How does a small helical protein grip a surface where greasy side chains lie among charged ones? This site on bacterial carbon monoxide dehydrogenase subunit G posed that problem, with valines and leucines on its helices and strands, and arginines close by. Nothing was measured: every structure and outcome here is a computed prediction.

The target: MQHASRSPMKLSGAYRFDVPRARLWQTLMDTSVVGSCIPGVSAFTPLGGDRYEIELSVRVGIVSGSYKGTLAITDAVEPESYRMTVEGSGARTEIRGSGSLALADDDEGTELSFEGDVQVTGVLARVGQRLMGTVAKSQIDRFFDCLRAKAAEG

The starting binder, 92 residues long: EEISLKELRREIKSLMPETEDIEDKEDLVVILFFLAFLLPILKEIEKKTKDEDEKEQVKRIIAILKKIMPRLIKKIKEIKKEEEAAEAAESQ

Computed backbone of the complex, before any changes:
Amino acid sequence: MQHASRSPMKLSGAYRFDVPRARLWQTLMDTSVVGSCIPGVSAFTPLGGDRYEIELSVRVGIVSGSYKGTLAITDAVEPESYRMTVEGSGARTEIRGSGSLALADDDEGTELSFEGDVQVTGVLARVGQRLMGTVAKSQIDRFFDCLRAKAAEG
Amino acid sequence: EEISLKELRREIKSLMPETEDIEDKEDLVVILFFLAFLLPILKEIEKKTKDEDEKEQVKRIIAILKKIMPRLIKKIKEIKKEEEAAEAAESQ
């Protein structure tokens, strides 16, 4: 049993931003800003139709690896919500995820909430969901901390 | 000096019992490379987390990675050197 499939990993969170929904929406739709908040991004390329190709490059010592994926945004209701899907592969592993994101007024700012699921198949599915969940949550927190700073610059 | 498949499995399982058994040597190396990539992320989690169970889990993983990292990096270098030699031979 070298390649395994697991039940989807559930991810969710809520984050407060000190800008109105319209401003945060603009930040979320700016691929250069979003890409700058994803560590290791080596390419973030529009494919048309709210679809994007993402490449990640990672390095350990003198050895490097890459991962490729696509992101699609659908069902957008500006400035309130959208859905997203992601598919990716690399290192004998495939990732498929989907979710939704919503913005709500919170005083003069915005509360962003998201929920989704990610299914990992292949080699990295064997790492264990508790560790993967811990890492994923940490990286999602950092991503939105980065976006918070970027949204405030406008 | 090659990393034993049995040794790698034993160390991973003993310190991260939630991880599924990994039988294929190449799959295990992929996992260890990924975990090594996560090393700085894991150190940040260890520093910031307030969940004691999470902190202990992450500490154990970091200890394993530090212990095996030199051997893992050495093996990855060997694979890369072999690929470069094969590429050069094809380019002649």
């Amino acid at each position: 049993m070298q390649h395994a499939s697991r039940s989807p990993m559930k991810l969710s969170g809520a984050y407060r931003f000190d800008v109105p929904r319209a401003r945060l929406w603009q930040t979320l739709m700016d691929t250069s800003v979003v890409g700058s908040c994803i560590p290791g991004v080596s390419a973030f390329t529009p494919l048309g139709g709210d679809r994007y190709e993402i490449e990640l490059s990672v390095r350990v010592g003198i050895v490097s690896g890459s991962y490729k994926g696509t992101l699609a945004i659908t069902d957008a209701v500006e400035p309130e919500s959208y859905r997203m899907t992601v598919e990716g592969s690399g290192a004998r592993t495939e990732i498929r995820g989907s979710g939704s994101l919503a913005l709500a007024d919170d005083d003069e700012g915005t509360e962003l909430s998201f929920e989704g699921d990610v299914q990992v198949t292949g080699v990295l599915a064997r790492v264990g969901q508790r560790l993967m969940g811990t890492v994923a949550k940490s990286q999602i927190d950092r991503f939105f901390d980065c976006l918070r700073a970027k949204a405030a610059e406008g | 000096e090659e990393i034993s498949l049995k040794e790698l499995r034993r160390e991973i399982k003993s310190l991260m019992p939630e991880t599924e058994d990994i039988e294929d040597k190449e799959d295990l190396v992929v996992i260890l490379f990924f975990l090594a990539f996560l090393l700085p992320i894991l150190k940040e989690i260890e520093k910031k987390t307030k969940d004691e169970d999470e902190k202990e889990q992450v500490k154990r993983i970091i200890a394993i990675l530090k212990k095996i990292m030199p051997r893992l990096i050495k093996k990855i270098k060997e694979i890369k050197k072999e690929e470069e030699a094969a590429e050069a031979a094809e380019s002649q």

The binder's second helix supplied most of the initial contacts. Each variant added two mutations to the template, the best design so far.

Benchmarked against the starting template, Ile3 to Met with Phe33 to Ile ranked lower for predicted binding. Position 3 made no lasting contact either way. Phe33, in the second helix, had rested on the target's Val60 and Val63, while isoleucine kept only Val63, suggesting that the ring covered these strand residues better.

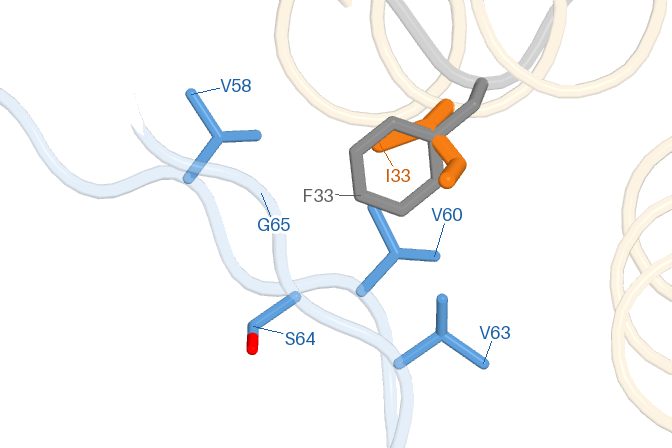
Phe33 to Ile near Val60 and Val63, with the old side chain gray, the new one orange and the target blue. Here and below, any dashes link polar atoms that lie close in one sampled model; the text counts only contacts that most of the models share.

The estimated affinity of Val30 to Ala with Ile73 to Lys fell below the template's. Val30 had nestled against the target's Ala91 and Val123, but alanine merely grazed Val123 and Leu124, probably leaving that patch underfilled. Position 73, in the third helix, stayed off the target.

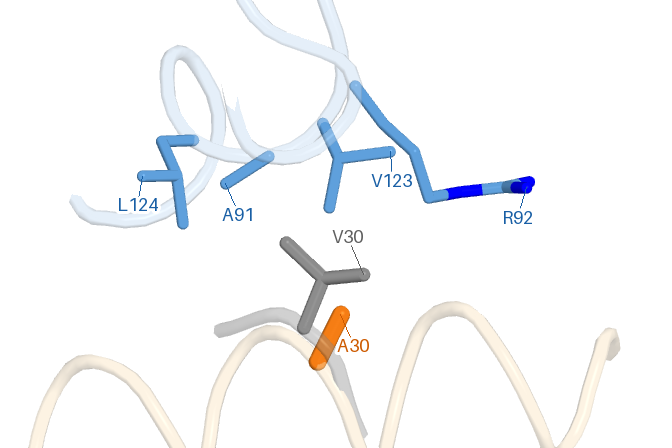
Val30 to Ala beside the target's Ala91, Val123 and Leu124.

On the next prediction, Glu18 to Arg with Ile41 to Val would make binding stronger. In the first helix, Glu18 had hardly reached the target, whereas arginine lay against its Arg126 and hydrogen-bonded to the backbone of Arg126 and Val127. Position 41 moved from the target's Gln139 to Ser138. The whole binder shifted too, its Glu7 forming a salt bridge with the target's Arg130, so neither mutation could take sole credit. This variant became the template.

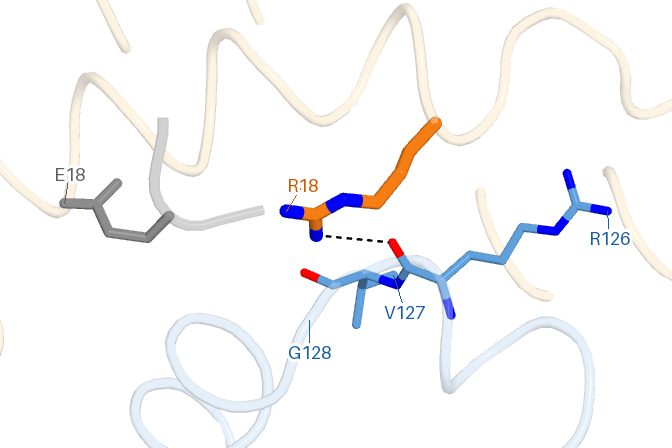
Glu18 to Arg near the target's Arg126 and Val127, with the old binder laid onto the new pose.

Modelling placed Phe37 to Tyr with Leu38 to Arg far below the template. Tyrosine preserved the contact with the target's Gln139. Arginine, like leucine, touched the target's Val135, and it added a hydrogen bond to Thr134. The cost of putting a charge against nonpolar valine may have outweighed that bond.

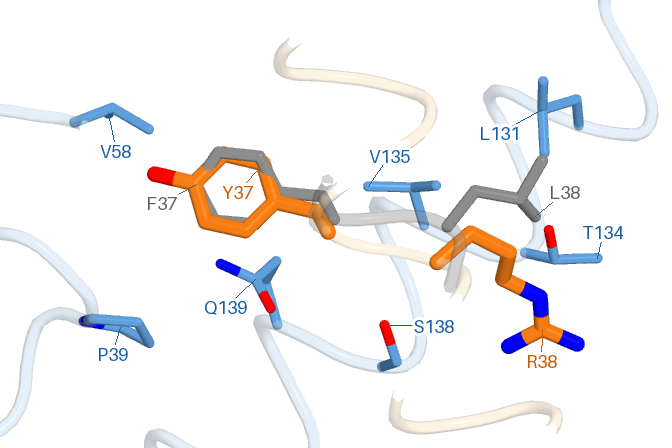
Phe37 to Tyr and Leu38 to Arg beside the target's Thr134, Val135 and Gln139.

Next came Arg18 to Trp with Leu32 to Phe, which diminished predicted binding. Tryptophan leaned on the target's Val123 and Arg126 but made none of arginine's backbone hydrogen bonds, a plausible source of the decline. The binder's Asp21 also lost its salt bridge to Arg126. Position 32 stayed on the target's Val60 and Val63.

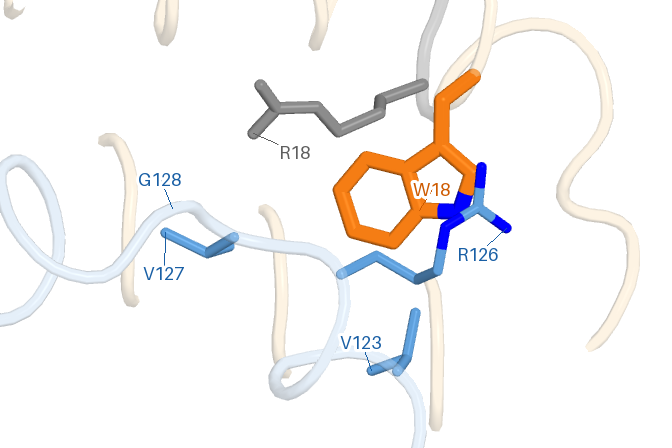
Arg18 to Trp near the target's Val123, Arg126 and Val127.

Against the template, Glu11 to Lys with Ile31 to Val was predicted to leave a far poorer binder. Glu11, in the first helix, had lain against the target's Arg130 and Leu131. Lysine held neither, perhaps repelled by the arginine. The shorter side chain at 31 still reached the target's Val123.

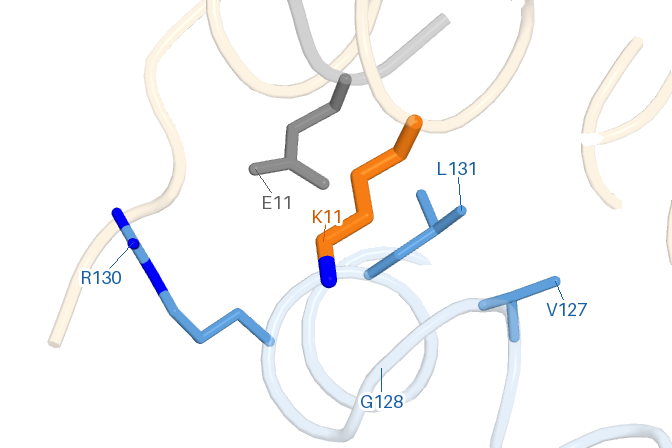
Glu11 to Lys near the target's Arg130 and Leu131.

Phe37 to Ile with Lys77 to Gln ranked about equally with the template for predicted binding and was not kept. Isoleucine retained the target's Gln139 and added Val135, while glutamine sat on the target's Ile62 as lysine had. Apparently neither the ring nor the charge was essential.

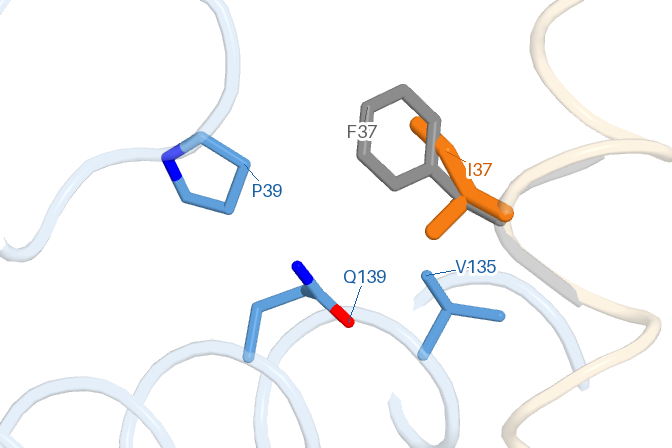
Phe37 to Ile beside the target's Val135 and Gln139.

Affinity with Glu2 to Asp and Val29 to Glu was estimated to be higher than the template's. Position 2, previously clear of the target, now brushed its Arg130, possibly a favorable meeting of charges. Glutamate at 29 touched the target's Val63 just as valine had. These small changes did not really explain the gain, but both mutations entered the template.

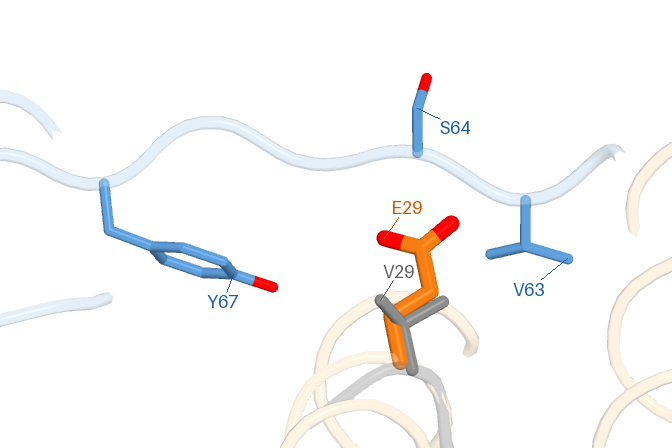
Val29 to Glu near the target's Val63, Ser64 and Tyr67.

By prediction, Ile3 to Met with Val30 to Ala would make binding much weaker. Methionine kept isoleucine's contact with the target's Arg130 and added Leu131. Val30 had been touching the target's Tyr67, Val123 and Leu124, of which alanine retained only Leu124. Lost packing again seemed the likely cause, although neither mutation was ever tried alone.

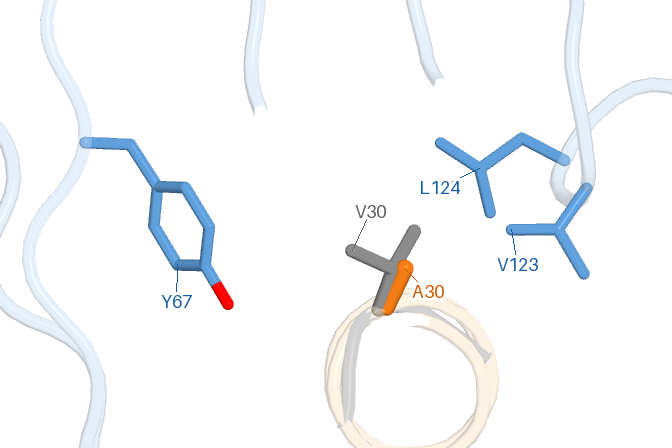
Val30 to Ala among the target's Tyr67, Val123 and Leu124.

The calculation put Glu11 to Arg with Asp21 to Tyr far below the template. Arginine at 11 let go of the target's Arg130 and Leu131, and tyrosine in the binder's loop gave up the salt bridge to Arg126. Glu7's bridge to Arg130 vanished as well. Removing two acids from an arginine-rich surface probably cost electrostatic attraction.

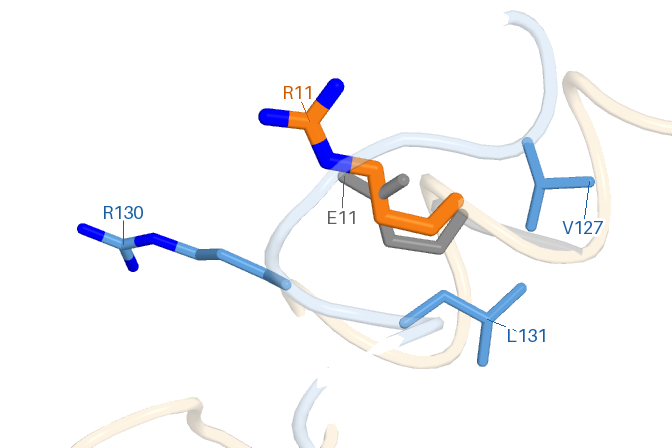
Glu11 to Arg near the target's Val127, Arg130 and Leu131.

Glu44 to Asp with Ile73 to Lys left predicted binding largely unaffected, and the template stood. Neither acid at 44 engaged the target. Ile73 had by now come to touch the target's Val63, and lysine dropped that contact, which therefore looked dispensable.

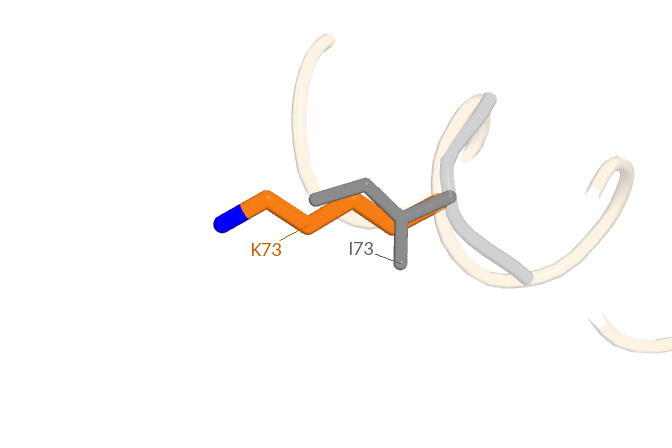
Ile73 to Lys, with the old binder laid onto the new pose and no target residue close enough to draw.

Leu38 to Val, also paired with Ile73 to Lys, was predicted to leave the binder about as good as the template, which remained in place. Lysine again lost the target's Val63, while valine kept leucine's contact with Val135. A smaller nonpolar side chain seemed sufficient at 38.

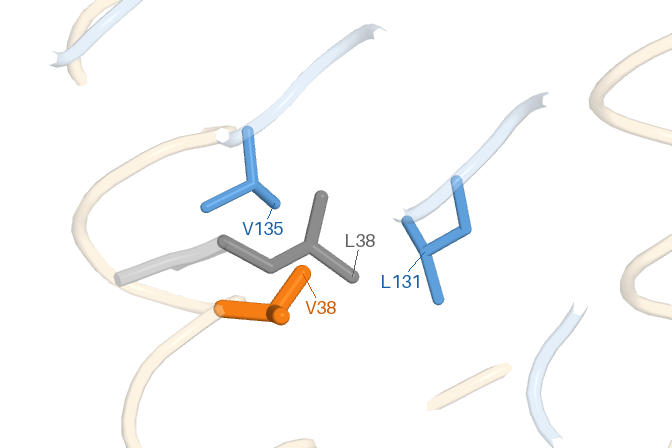
Leu38 to Val beside the target's Leu131 and Val135.

Compared with the template, Ser4 to Glu with Pro40 to Val ranked lower for predicted binding. Position 4 lost a glancing contact with the target's Arg130, and position 40 traded a faint one with Arg142 for another with Val60. Such marginal contacts explained little, though replacing proline may have altered the second helix's shape.

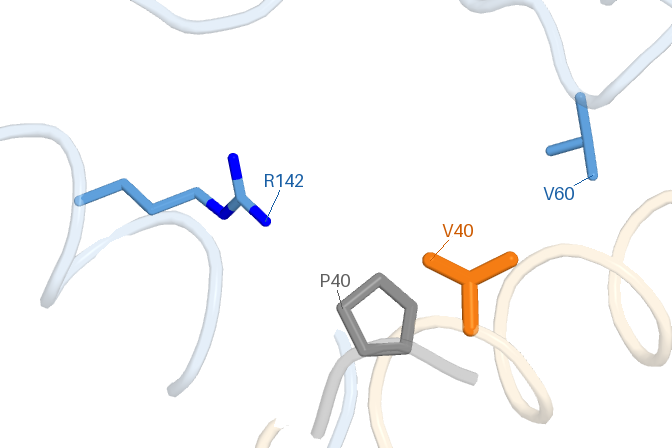
Pro40 to Val near the target's Val60 and Arg142.

For Ile31 to Leu with Phe34 to Leu, estimated affinity was far lower than the template's. Position 31 lost the target's Val123. Phe34 had spanned the target's Leu124, Val127, Leu131, Met132 and Val135, whereas leucine reached only the last two. Both changes probably loosened the hydrophobic center of the interface.

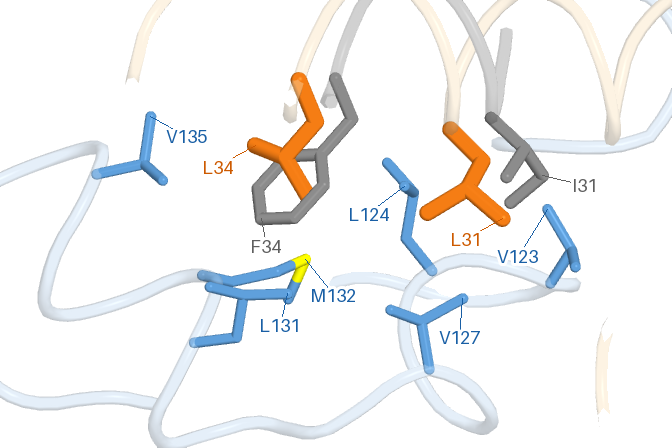
Phe34 to Leu and Ile31 to Leu near the target's Val123, Leu124, Val127, Leu131, Met132 and Val135.

Glu11 to Lys with Val41 to Leu would, as modelled, make binding much weaker. Leucine stayed on the target's Ser138, but lysine lost Arg130 and only skimmed Val127 and Leu131. Every variant with a positive charge at 11 had now fared far worse, each with a different partner mutation, pointing to repulsion from Arg130.

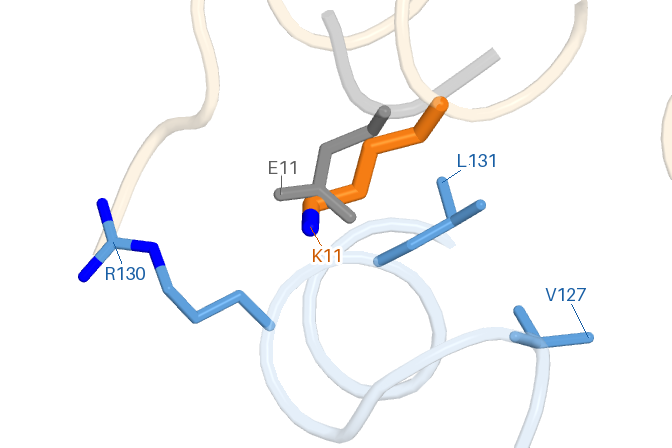
Glu11 to Lys beside the target's Val127, Arg130 and Leu131.

The best design combined Glu2 to Asp, Glu18 to Arg, Val29 to Glu and Ile41 to Val. It ranked far above the start for predicted binding, with a confidently modelled interface.

Its sequence: EDISLKELRREIKSLMPRTEDIEDKEDLEVILFFLAFLLPVLKEIEKKTKDEDEKEQVKRIIAILKKIMPRLIKKIKEIKKEEEAAEAAESQ

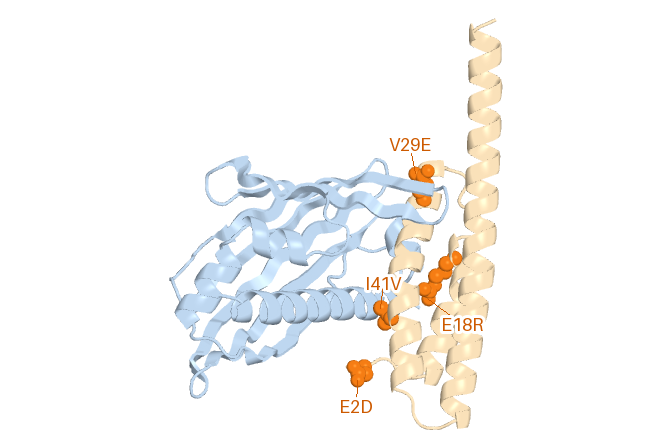
The final complex, with the target pale blue, the binder pale orange and the changed side chains as orange spheres.

With mutations always paired, the lessons for single positions remained inferences. The predictions favored a nonpolar core on the binder's second helix: Phe33 across the target's strands, Phe34 against its helical hydrophobic patch, and Val30 and Ile31 by its Val123. Around that core, they favored acids at binder positions 7, 11, 21 and 27, facing the target's Arg130, Arg126 and Arg92, plus Arg18 to hydrogen-bond with the target's backbone. Smaller nonpolar residues were tolerated at 37 and 38, as was lysine at 73. The changes to avoid were shrinking or reshaping the core side chains, replacing Arg18's hydrogen bonds with bulk, and placing positive charge at 11 or, less certainly, 38.